Substitutions in a nanobody directed at KCMF1

A strand tyrosine, next in sequence to a phenylalanine, marked the modelled nanobody site on the fruit fly (melanogaster subgroup) E3 ubiquitin-protein ligase KCMF1. All structures and effects described here were computed, and none was measured experimentally.

Target sequence: MVHYRTQETSGSPPMPLRQSGHTSGHCNVRCDGCGNSNMTFYRYKCLRCLDYDLCSVCKEKGVLNGLHLKEHPLQCLMDRDALELHFAGEPIPILCADSFTCPVCGEMGFSLWNLKMHCRDNHTMAHTVVICPVCAAVPLSQPSQIDHITNHLLFSPSH

Starting nanobody: QVQLQESGGGLVQAGGSLRLSCAASGGTISNYNMGWFRQAPGKEREFVAASKPTRGTTYYADSVRGRFTISRDNAKNTVYLEMNSLKPEDTAVYYCAAAFYYGSRSSGSGGVGFWGQGTQVTVSS

Residues were numbered sequentially along each chain, without an antibody scheme. In the starting model, that tyrosine, target Tyr42, and the nearby Tyr44 hydrogen-bonded to the binder's CDR3 backbone, while other binder residues covered the target helix spanning Arg80 to Phe87. Each mutant was built on and compared with the baseline, the best design up to that point.

Mutant 1. With serine in place of Gly110 in CDR3, predicted recognition of the target was poorer than in the baseline. The glycine backbone had hydrogen-bonded to target Tyr44, whereas serine bonded to target Ser99 instead, apparently an unprofitable exchange.

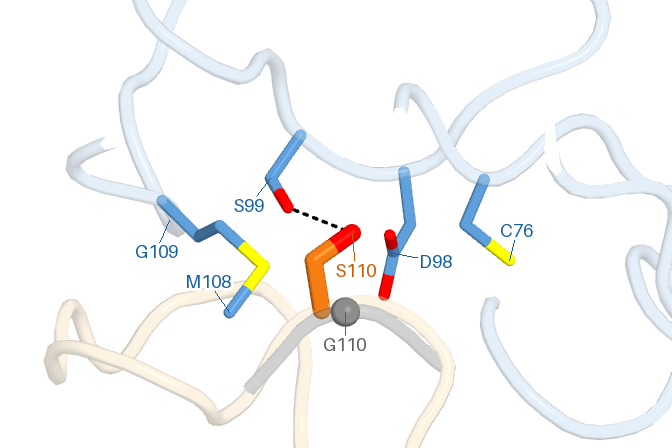
Serine in place of Gly110 near target Asp98 and Ser99, with the old side chain gray, the new one orange and target residues blue. Here and below, any dashes link polar atoms that lie close in one sampled model; only those that persist from model to model count as bonds in the text.

Mutant 2. The model suggested that lysine in place of Ala99 in CDR3 greatly hindered recognition. Alanine had rested against target Leu85 and His86, and the mutant could not be placed reliably. A long, charged side chain probably suited this largely nonpolar spot poorly.

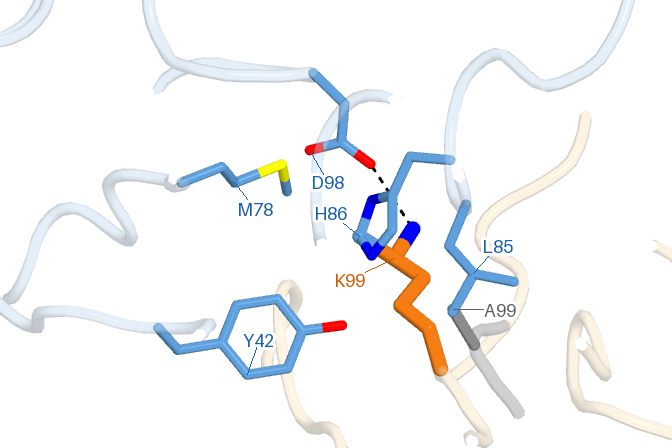
Lysine in place of Ala99, with target Tyr42, Leu85 and His86.

Mutant 3. The binder bearing aspartate in place of Ser106 in CDR3 was predicted to stick less well than the baseline. Serine had grazed target Met108 and Gly109, and aspartate grazed only the latter. The binder shifted and its Gly110 lost the bond to target Tyr44, so the cost may have been indirect.

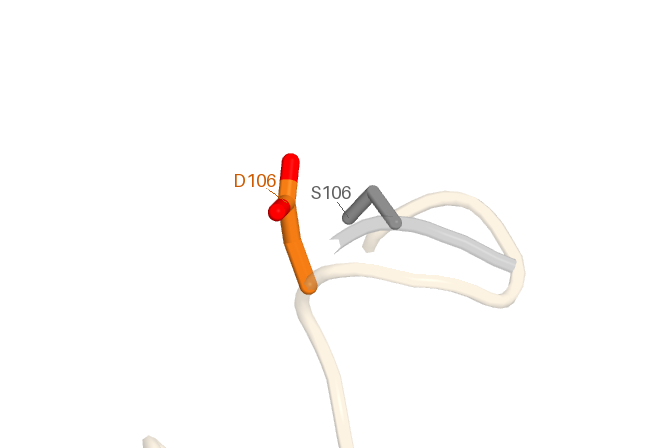
Aspartate in place of Ser106, with no target residue close enough to show.

Mutant 4. With arginine in place of Gly35 (CDR1), phenylalanine in place of Tyr59 (CDR2) and arginine in place of Gly110, computed recognition was poorer than in the baseline. Arg35 bonded to the backbone of target Leu85 and His86, where glycine had hardly reached, but binder Asn33 lost its own bonds to those residues as the pose shifted. Phe59 kept contact with target Gly89 and added Glu90, while Arg110 gave up the bond to target Tyr44 and lay against Met108. No single substitution could be blamed.

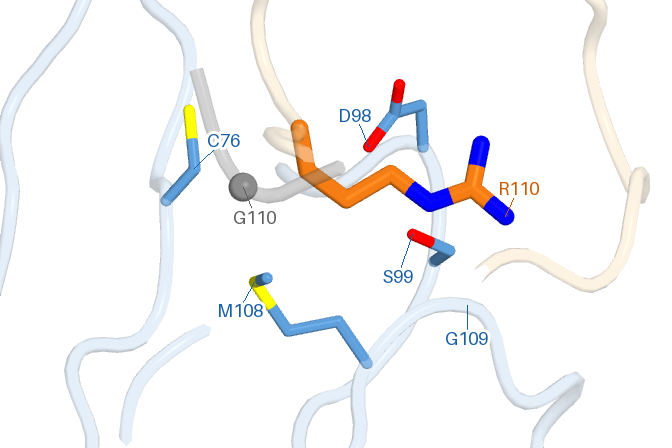
Arginine in place of Gly110, with target Asp98, Ser99 and Met108.

Mutant 5. Modelling indicated that aspartate in place of Ser109 in CDR3 hindered recognition. Serine had lightly touched target Met108, and aspartate found no lasting partner. So small a change in contacts did not explain the result.

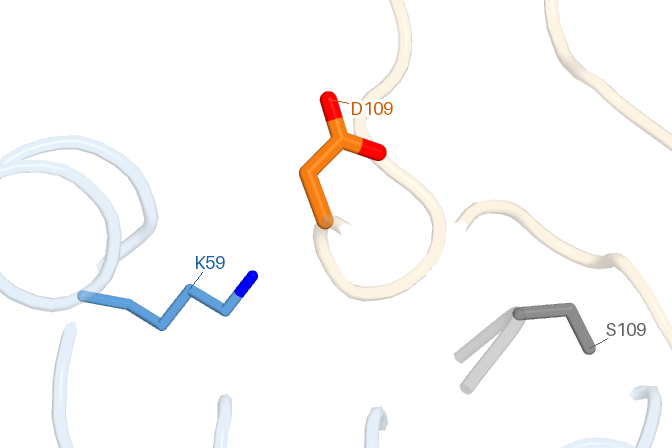
Aspartate in place of Ser109 near target Lys59, with the old binder laid onto the new pose.

Mutant 6. The binder bearing isoleucine in place of Ala99, leucine in place of Tyr101 and valine in place of Gly110, all in CDR3, was predicted to stick far better than the baseline. Ile99 retained target Leu85 and His86 and also reached Phe41 and Tyr42, plausibly filling a hydrophobic space between the helix and these rings. Leu101 met target Asp98, whereas tyrosine had lacked a steady partner, and Val110 lost the bond to target Tyr44. In the shifted pose, binder Lys52 bonded to the backbone of target His86 and Ala88, and binder Gly111 to target Ser56, although binder Asn33, Ala50 and Gly113 each lost a contact. The three substitutions, whose contributions could not be separated, entered the baseline together.

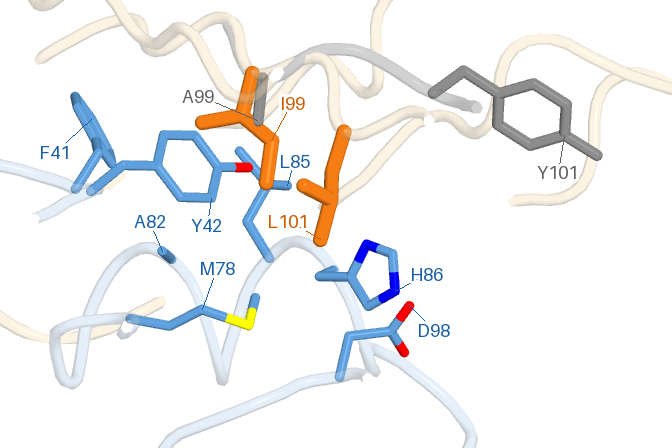
Isoleucine in place of Ala99 and leucine in place of Tyr101 near target Phe41, Tyr42, Leu85, His86 and Asp98, with the old binder laid onto the new pose.

Mutant 7. With threonine in place of Asn33 (CDR1), glycine in place of Arg105 and alanine in place of Gly111 (both CDR3), predicted recognition was far poorer than in the baseline. Thr33 still lay against target Leu85, and Ala111 kept its backbone bonds while adding target Tyr42. Removing Arg105, however, removed a salt bridge to target Glu107. The pose shifted, parting binder Lys52 from target Glu90 and binder Ile99 from target Tyr42. The two lost charge pairs were a possible cause.

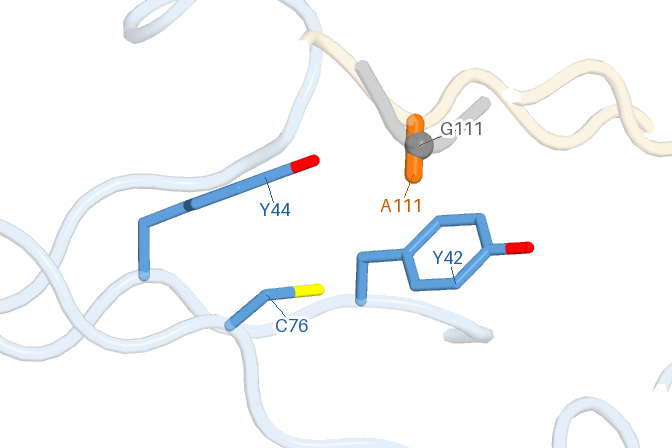
Alanine in place of Gly111, with target Tyr42, Tyr44 and Cys76.

Mutant 8. The model suggested that aspartate in place of Gly35 severely hindered recognition. Glycine had sat just within reach of target Leu85, and no dependable complex emerged for the mutant. Burying a carboxylate beside that leucine would probably be costly.

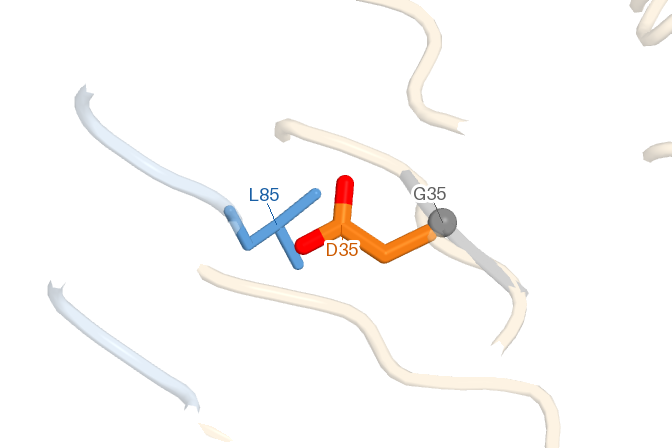
Aspartate in place of Gly35 near target Leu85, with the mutant laid onto the baseline pose.

Mutant 9. The binder bearing serine in place of Gly113 in CDR3 was expected to stick far worse than the baseline. Glycine had skimmed target Phe41 and Tyr42, whereas the mutant's position on the target was uncertain. The loop may have needed glycine's small size or backbone freedom beside these rings.

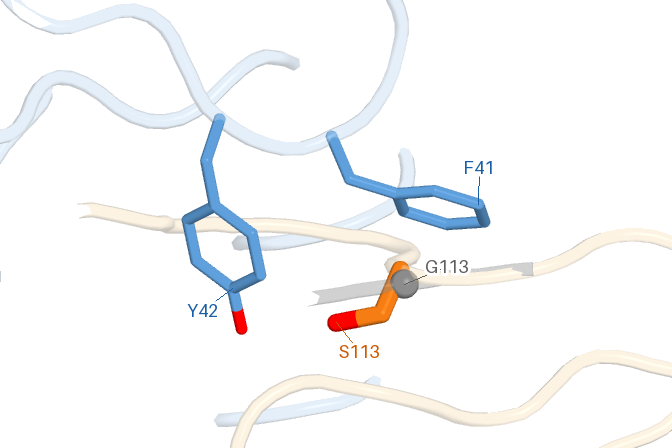
Serine in place of Gly113 near target Phe41 and Tyr42, with the mutant laid onto the baseline pose.

Mutant 10. With leucine in place of Arg105, computed recognition was much poorer than in the baseline. Arginine had paired with target Glu107 and leaned on Met108, but leucine held neither, and the binder adopted a different pose. This single substitution suggested that the long, positive side chain helped orient the binder.

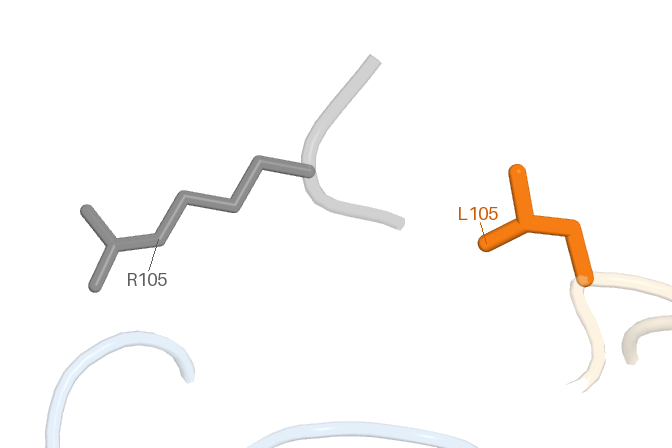
Leucine in place of Arg105, with the old binder laid onto the new pose and no target residue close enough to show.

Mutant 11. Modelling indicated that tyrosine in place of Val112 in CDR3 enhanced recognition. Valine had only brushed target Tyr42 and Ser56. Tyrosine lay along the helical target residues Ser56, Val57 and Glu60 and hydrogen-bonded to Glu60, while binder Val110 gained contact with target Ser56. A ring tipped with a hydroxyl seemed well matched to this partly polar surface, and Tyr112 joined the baseline.

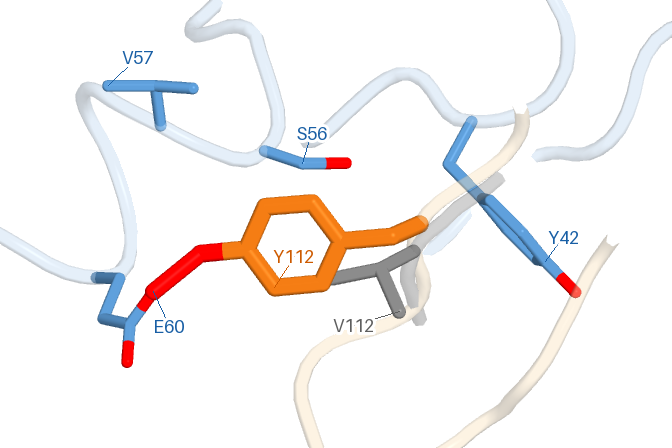
Tyrosine in place of Val112, with target Ser56, Val57 and Glu60.

Mutant 12. The binder bearing glutamate in place of Val110, valine in place of Gly113 and tyrosine in place of Phe114 was predicted to stick far worse than the baseline. Val110 had nestled against target Ser56, Lys59 and Glu60, but glutamate made no stable contact, perhaps repelled by Glu60. Val113 pressed on target Phe41 and Tyr42, and Tyr114 lost a faint contact with Phe41. The pose shifted, breaking a salt bridge between binder Glu44 and target Arg80. Any of the three substitutions could have contributed.

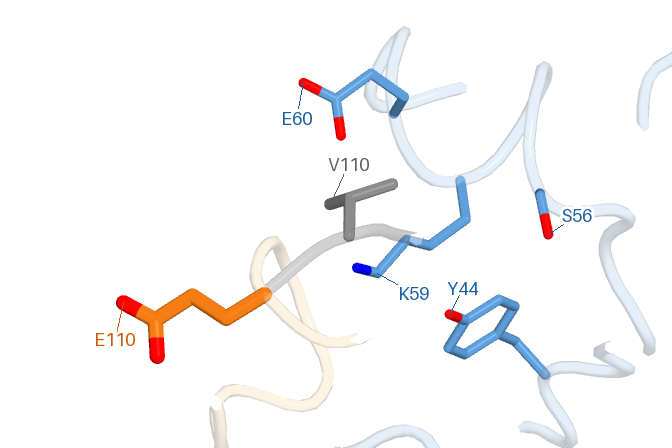
Glutamate in place of Val110, with target Tyr44, Ser56, Lys59 and Glu60.

Mutant 13. With tyrosine in place of Phe100, leucine in place of Tyr102 and leucine in place of Gly111, all in CDR3, predicted recognition was about equal to that of the baseline. Position 100 still only grazed target Tyr42, and position 102 traded target Glu60 for His86 and Asp98. Leu111 kept the backbone bonds and added target Tyr42, while binder Arg105 gained a salt bridge to target Asp98. Gains and losses may have cancelled, and the baseline was unchanged.

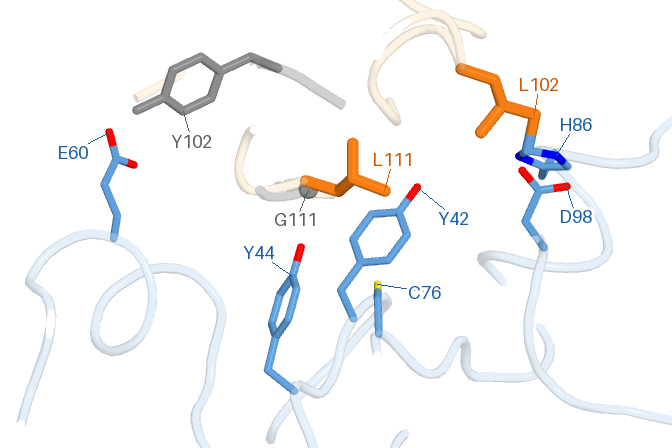
Leucine in place of both Gly111 and Tyr102, with target Tyr42, Tyr44, Glu60, His86 and Asp98.

Mutant 14. The model suggested that alanine in place of Gly111, now on its own, enhanced recognition. The added methyl group met target Tyr42 while the backbone bonds to target Tyr44 and Ser56 persisted, probably giving a snugger fit. In the binder framework, Glu44 gained a salt bridge to target Arg18, and Phe37 lost touch with target Leu85. Ala111 was carried forward, and the result hinted that mutant 7 had suffered from its other substitutions.

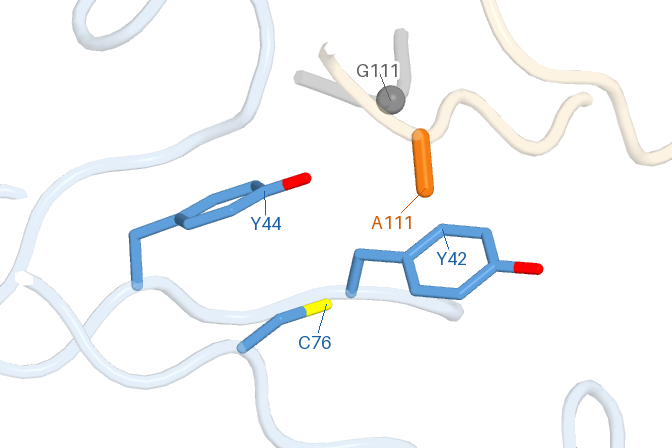
Alanine in place of Gly111, with target Tyr42, Tyr44 and Cys76.

Mutant 15. The binder bearing methionine in place of Tyr59 was expected to stick less well than the baseline. Both side chains covered target Ala88 and Gly89, so local contacts did not explain the decline. Elsewhere, binder Phe37 regained target Leu85, but binder Glu44 and Tyr102 lost target Arg18 and Glu60, respectively.

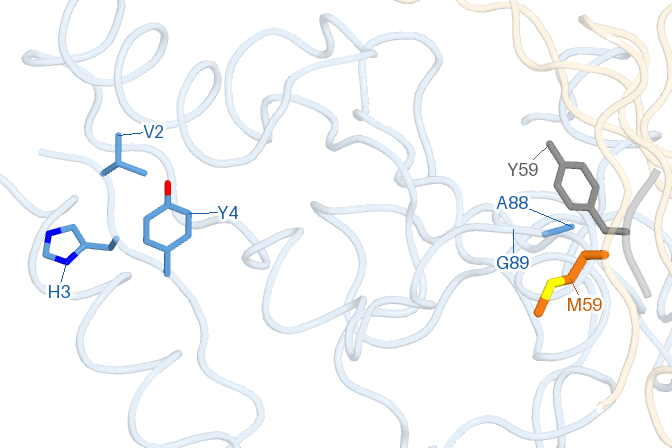
Methionine in place of Tyr59, with target Val2, His3, Tyr4, Ala88 and Gly89.

Mutant 16. With valine in place of Ala111, computed recognition was poorer than in the baseline. Valine preserved alanine's contacts with target Tyr42, Tyr44 and Ser56. Binder Arg105 gained a salt bridge to target Asp98, while binder Tyr102 left target Glu60. The branched side chain may have disturbed the loop, although the contacts gave no clear cause.

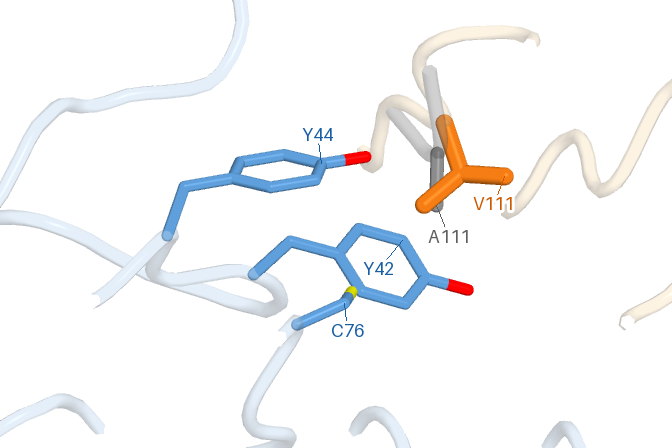
Valine in place of Ala111, with target Tyr42, Tyr44 and Cys76.

The best design was mutant 14, which carried Ile99, Leu101, Val110, Ala111 and Tyr112. Its interface was modelled with confidence, and it was predicted to bind far better than the starting nanobody.

Final sequence: QVQLQESGGGLVQAGGSLRLSCAASGGTISNYNMGWFRQAPGKEREFVAASKPTRGTTYYADSVRGRFTISRDNAKNTVYLEMNSLKPEDTAVYYCAAIFLYGSRSSGSVAYGFWGQGTQVTVSS

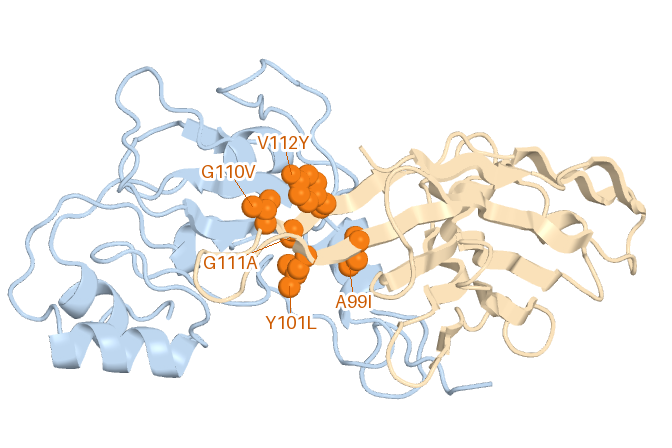
The final complex, with the target pale blue, the binder pale orange and side chains that differ from the start as orange spheres.

Overall, the predictions favored a CDR3 that linked the target's Phe41, Tyr42 and Tyr44 to the neighboring helices. The preferred binder had hydrophobic isoleucine at 99, gained only together with Leu101 and Val110, and a tyrosine at 112 that reached target Glu60. At 111, alanine outperformed both glycine and valine while its backbone held target Tyr44 and Ser56. Around this core, the binder's aromatic Phe37, Phe47, Tyr59 and Trp115 supplied packing, and its Glu44 and Lys52 supplied salt bridges. The predictions also favored keeping binder Arg105 and Gly113, although neither was a main contact in the final model. They disfavored charged side chains at binder positions 35 and 99, near target Leu85, and aspartate at 106 or 109. Charge at 110 also fared poorly, though it was tested only alongside other substitutions.